Engineer: How does a binder grip a surface where greasy side chains, exposed backbone and charged groups lie side by side? That is the problem on TrpR, YerC/YecD, a bacterial protein, paired here with an 83-residue helical minibinder.

The target sequence is: MKPDGKLFTQNVTDLFEAILELKNTSEARKFFRDLLTEQEIMEFAQRWKVAQMLYNNIPYSDIEKKTGMSSTTIARISKWLTNGMGGYQLMLSRLNKDHHHHESYSSLEDDS

The starting binder is: SDEEAEIYIKIARQMLSNIKKKLESGKIEEPEMVERSLIGIEMFLEDLKKNKSPKFQKIYKKLKKRYEDLKKRFEEYMKKRNQ

Computed backbone of the complex, before any changes:
């Protein structure tokens, strides 16, 4: 019996497929503002910023200072970064490679 | 693509290692998070399987075995805990 079974319903799949059709940040801004409140977008953006900072090994105290987020909330995000479905890690791996392109990133992968 | 396959491998290895450490600790505080991680690993492995390169198929088979082992150990842990 899987926790999150509602994530695999057709309605949720249809939403994800619509999201995959967005072509740039302008389109994303329009669609997510229609779908979500401004506050919801701000909260998701903060959560994403914290996930990025944790991925880069920034200490909790520095994250608290820069974001105003409590250590309890930061720990919750860290739990999903390390133990969730791997979605944060997937996106962070892709964006880190694409946005901070450094030739050595792609050549250092190792299998053990 | 091969780039994507390498990302899937890196993440799956990391997730499997985290589950192994939790099992070795003897107490898992949030077992539903392990269940979510097992789902995520399975999805990454199914995506990896699509890359038919012999290199990646060999890695897939190794990771699939680790996944099946850890899943069985987690299920056994949960049976003991629920008794």

Analyst: Every structure and binding outcome here is a prediction from a modeled interface, not a measurement. Each variant is made from the best design so far and compared with it.

Engineer: What happens with I11Y, Q14N and S37M in the binder?

Analyst: Predicted binding is sharply reduced. Originally, I11 rests against target Q89 and L90, Q14 grazes Q89, and S37 hydrogen-bonds to the target backbone at N83 and G84. The variant has no reliable pose. Methionine cannot supply serine's hydroxyl bond, but any of the changes could be responsible.

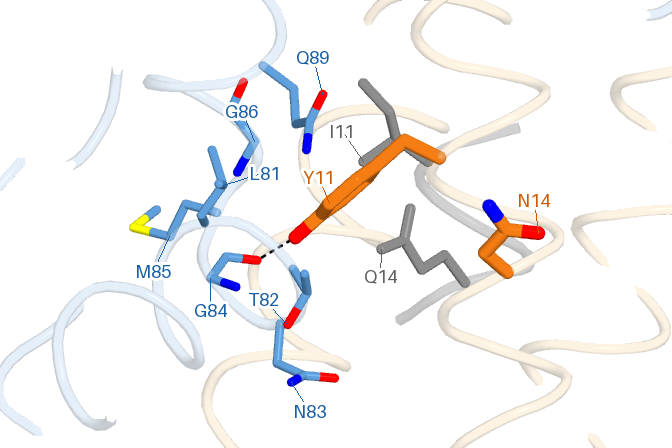
Binder changes I11Y and Q14N near target G86 and Q89, with old side chains gray, new ones orange and target residues blue. In every panel, a dashed line is a polar contact in that particular model; the text counts only contacts that most of the models share.

Engineer: What about K10S, R13A and F44H?

Analyst: This variant ranks lower. In helix 1, position 10 loses its faint contacts and position 13 its hydrogen bond to the backbone of target D110. In helix 2, histidine trades phenylalanine's packing against target G86 and L90 for a hydrogen bond to the M85 backbone, which apparently cannot offset the combined losses.

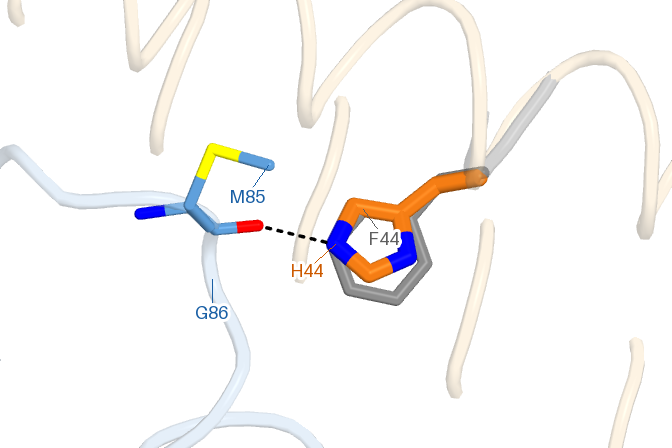
F44H beside target M85 and G86, with the old binder laid onto the new pose.

Engineer: And E6F, S37W and I59R?

Analyst: The predicted effect is negative. Binder E6 and I59 have no steady contacts to lose, whereas S37 bonds to the target backbone. Tryptophan may be too bulky there, though with several changes and no dependable pose, that is only an inference.

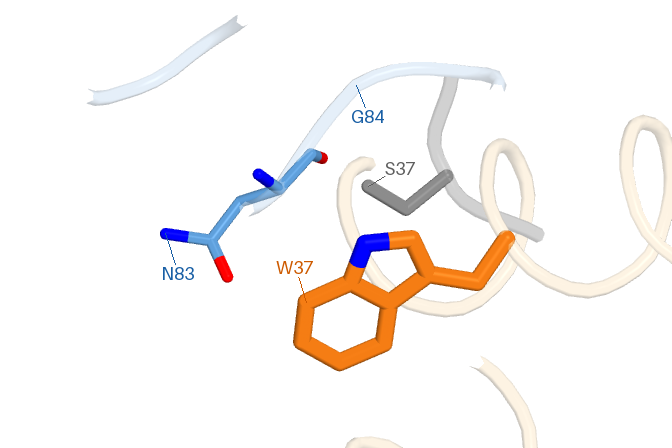
S37W beside target N83 and G84.

Engineer: What does R36Y do alone?

Analyst: Predicted binding is improved, and the change is carried forward. Arginine, on helix 2, touches target W80 and forms a salt bridge with D4. Tyrosine gives up the bridge and lies against P3, W80 and M85, suggesting that an aromatic ring suits this largely nonpolar patch better than a charge. Binder I7 also gains contact with target R94, and binder E35 with target K2.

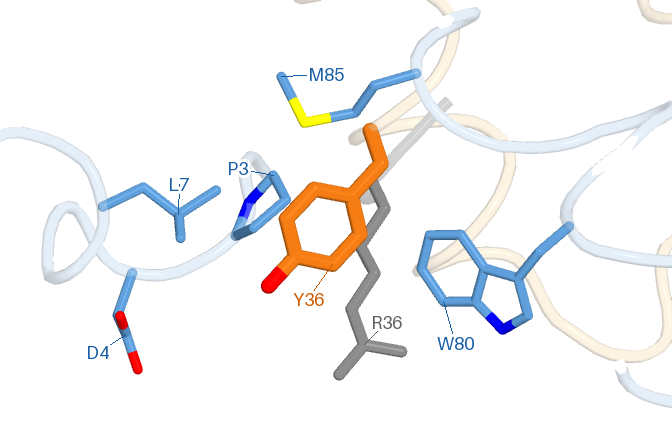
R36Y among target P3, D4, W80 and M85.

Engineer: How does K58R fare?

Analyst: Predicted binding is unchanged. Neither positive side chain engages the target steadily from this helix 3 position, and lysine stays.

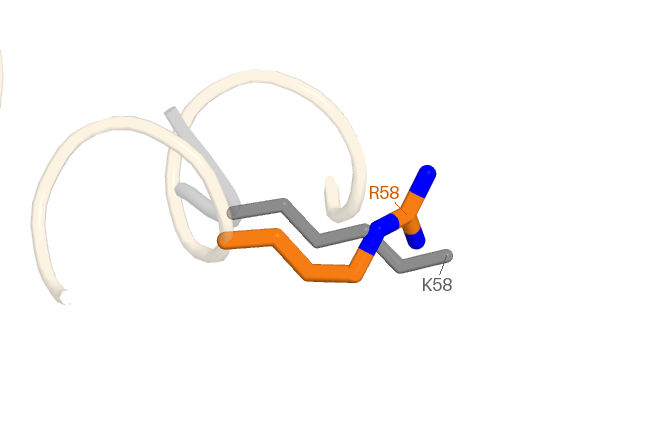
K58R, with no target residue close enough to draw.

Engineer: And E6D?

Analyst: It ranks about the same and is not kept. Shortening this helix 1 side chain preserves its charge, and neither version holds a target contact.

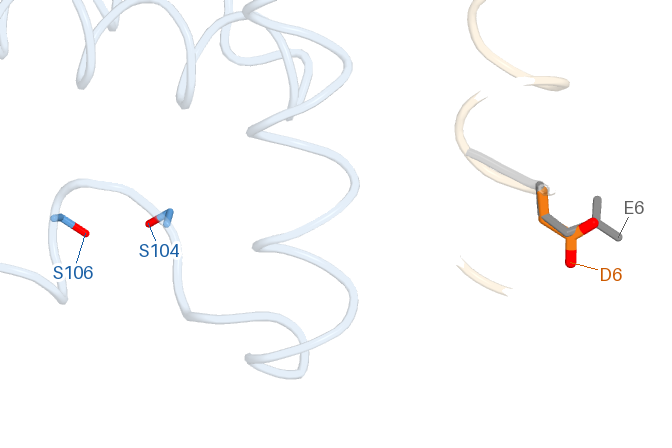
E6D near target S104 and S106.

Engineer: What comes of I11A, E35K and S37Q?

Analyst: Together they are predicted to destabilize the complex greatly. No trustworthy pose emerges, so the causes are conjecture. Alanine could lose I11's packing against target Q89 and L90, lysine reverses a charge beside target M1, K2 and P3, and glutamine may be too long to reproduce S37's backbone bonding.

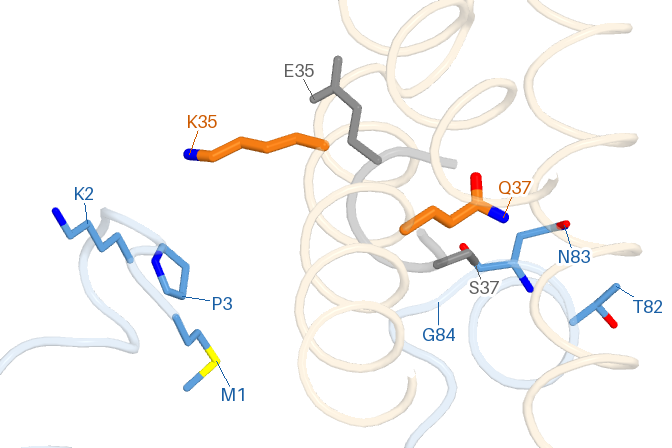
S37Q and E35K with target M1, K2, P3, N83 and G84.

Engineer: What about E35A alone?

Analyst: The predicted effect is neutral. Alanine keeps target P3 but lets go of M1 and K2, while binder I7 loses target R94. Those contacts seem to contribute little, though glutamate stays.

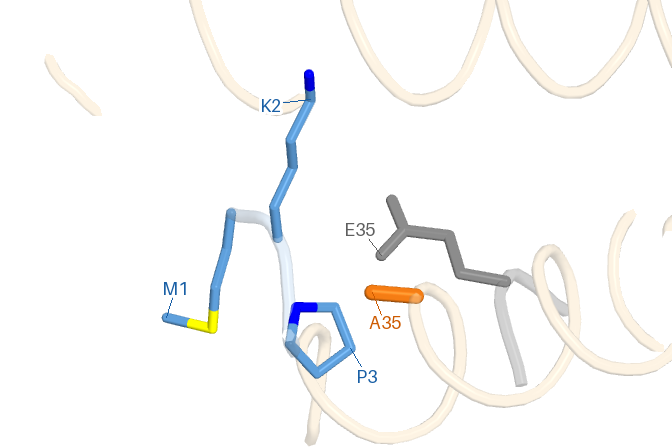
E35A beside target M1, K2 and P3.

Engineer: And K62A?

Analyst: It ranks level with the best design so far, which stands. A glancing contact from helix 3 to target D111 disappears, as does binder E35's contact with target K2, at no evident cost.

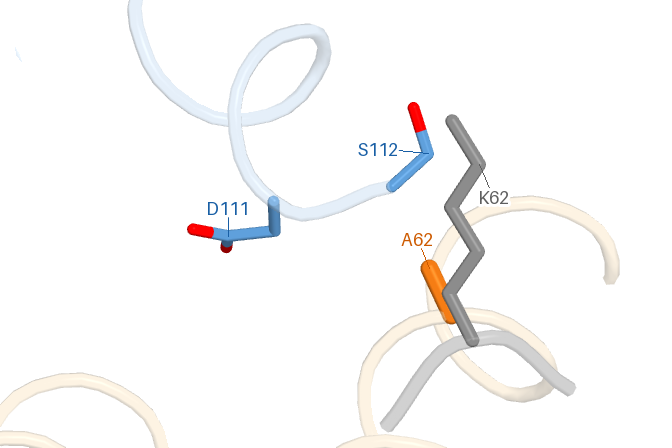
K62A near target D111 and S112.

Engineer: What do M15L, K55E and I59V do together?

Analyst: They are predicted to stabilize the complex, and all are carried forward with R36Y. In helix 1, position 15 shifts from target M85 and G86 to N83. In helix 3, two previously unengaged positions reach the target: V59 meets L108, and E55 brushes Y105. Binder E3 gains target K97, while binder I7 and E35 lose target R94 and K2, respectively. The nonpolar pairing with L108 may help, but no change can be credited individually.

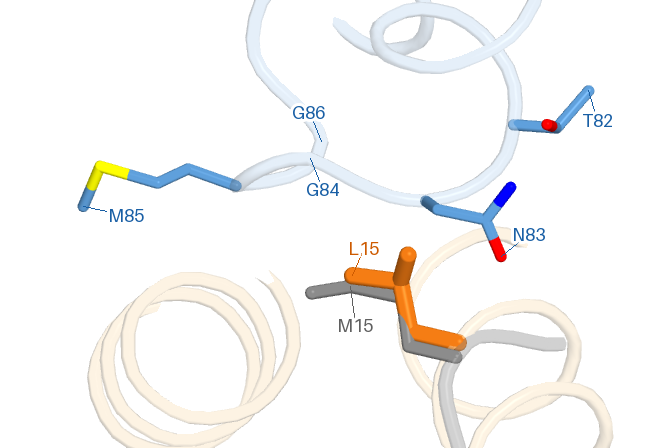
M15L beside target N83, M85 and G86.

Engineer: How about K10L, I11T and M33L?

Analyst: Predicted binding is reduced. Position 10 loses its slight touch on target Y55. The smaller, more polar threonine meets target G86 instead of Q89 and L90, and leucine at 33 keeps target K79 and W80 but loses N83. Other contacts rearrange too, with binder L15 moving from target N83 to G86. Poorer nonpolar packing at 11 is one possible cause.

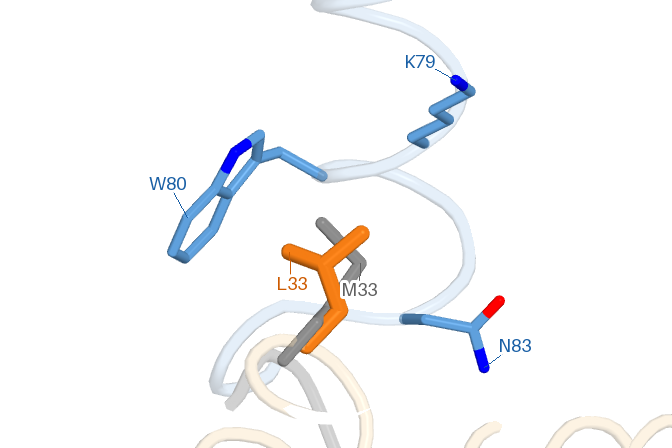
M33L with target K79, W80 and N83.

Engineer: What does F44Q do by itself?

Analyst: The variant ranks lower. Phenylalanine covers target G86 and L90, whereas glutamine only skims L90. Glycine leaves room for a flat ring and leucine offers a greasy neighbor, so a polar amide is probably a poor substitute.

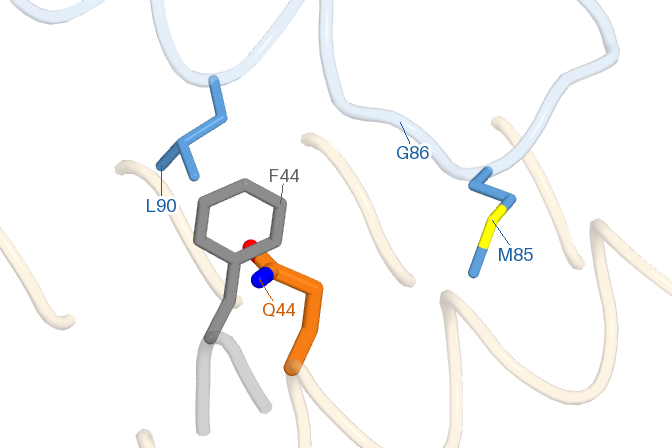
F44Q near target M85, G86 and L90.

Engineer: What does E35A do on this background?

Analyst: Predicted binding is again unchanged. Contact with target M1 goes and P3 remains, suggesting that the acid is dispensable. The change is not adopted.

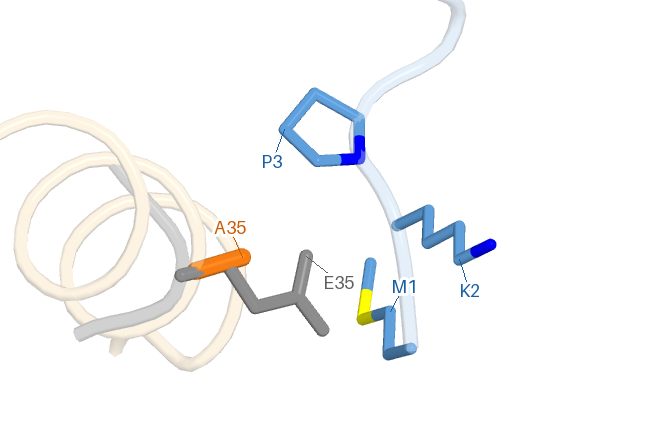
E35A next to target M1, K2 and P3.

Engineer: And K58R on this design?

Analyst: Its predicted effect is neutral, so lysine stays. Position 58 still has no lasting target contact, and binder E35 slips off target M1 without apparent penalty.

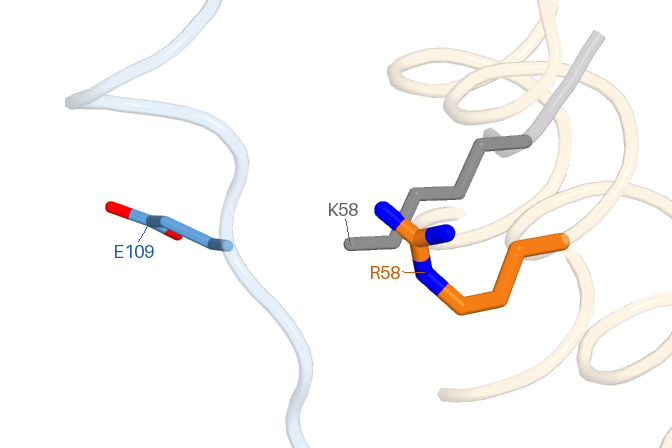
K58R near target E109.

Engineer: How does K62A fare here?

Analyst: It ranks about the same and is set aside. Neither residue holds the target. Binder E3 loses target K97 and binder Y36 loses target P3, so not every modeled contact shifts the ranking.

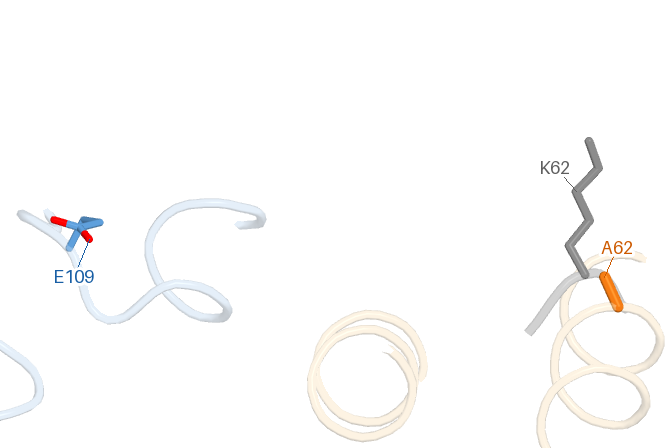
K62A near target E109.

Engineer: What about I7W, E35I and E55L?

Analyst: The predicted effect is negative. On the target, tryptophan adds R94 to S93, isoleucine adds K2 to M1 and P3, and leucine settles more firmly against Y105. Binder E3 loses target K97, but that also happens harmlessly with K62A. The contacts do not explain this result.

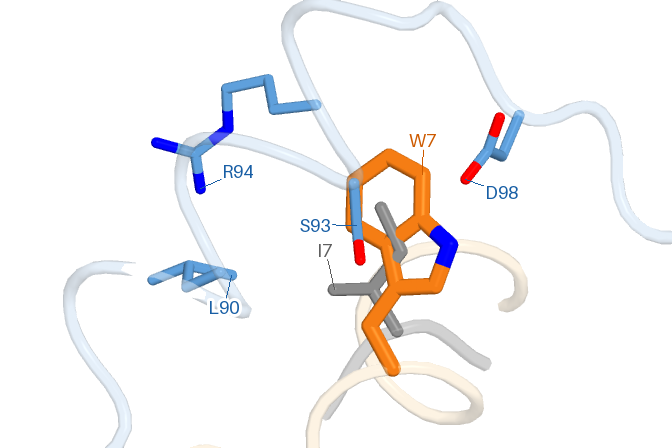
I7W among target L90, S93, R94 and D98.

Engineer: And Y36F, I39V and F44L?

Analyst: These are predicted to destabilize the complex. The ring at 36 keeps target P3 and M85 and exchanges its current neighbor L7 for W80. Valine at 39 retains target F8 and M85 but loses P3. Leucine at 44 no longer holds target G86 or L90, although binder E4 gains target R94. The loss at 44 echoes F44Q, but the other changes may contribute.

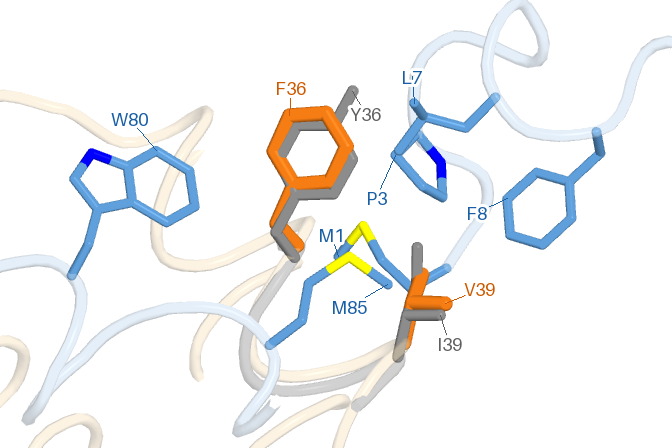
Y36F and I39V among target P3, L7, F8, W80 and M85.

Engineer: What does I39L do?

Analyst: Predicted binding is unchanged, and isoleucine stays. Leucine keeps target F8 and M85 while swapping P3 for M1, so this patch seems to accept either nonpolar shape.

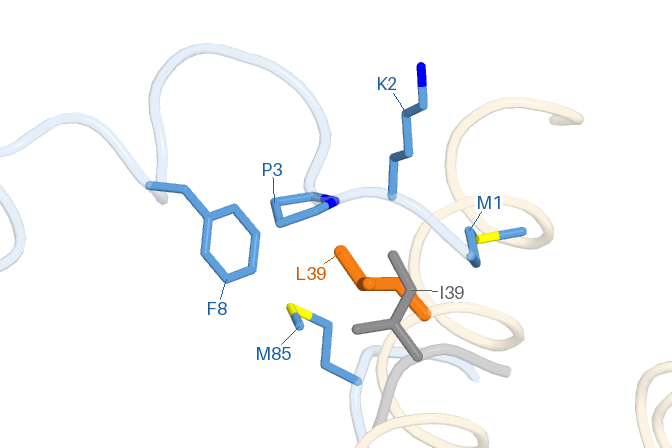
I39L with target M1, P3, F8 and M85.

Engineer: Which design is best overall?

Analyst: The one carrying M15L, R36Y, K55E and I59V. It ranks far higher than the start, and its interface is predicted with confidence.

Its sequence is: SDEEAEIYIKIARQLLSNIKKKLESGKIEEPEMVEYSLIGIEMFLEDLKKNKSPEFQKVYKKLKKRYEDLKKRFEEYMKKRNQ

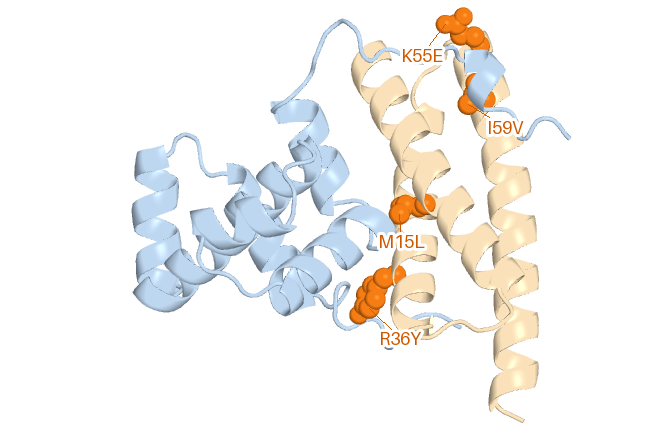
The whole final complex, with the target pale blue, the binder pale orange and side chains that differ from the start as orange spheres.

Engineer: What does this target want from a binder?

Analyst: The predictions favor nonpolar packing around a small hydrogen-bonding residue. The clearest evidence concerns two binder rings: Y36 against target P3, L7 and M85, and F44 over target G86 and L90. Between them, position 39 takes isoleucine or leucine against target F8 and M85.

They also favor keeping binder S37, bonded to the target backbone at N83 and G84, and binder I11, against target Q89 and L90. Every variant altering either ranks lower, though always alongside other changes. Binder L15, E55 and V59 are favored as a set. The modeled salt bridges from binder E3, E4 and E30 to target K97, R94 and K79, respectively, are not directly tested, while the single changes at binder 6, 35, 58 and 62 make little difference.

The predictions argue against glutamine at 44 and, less certainly, against other replacements of that ring, larger residues at 37, and adding greasy bulk at 7, 35 and 55 together.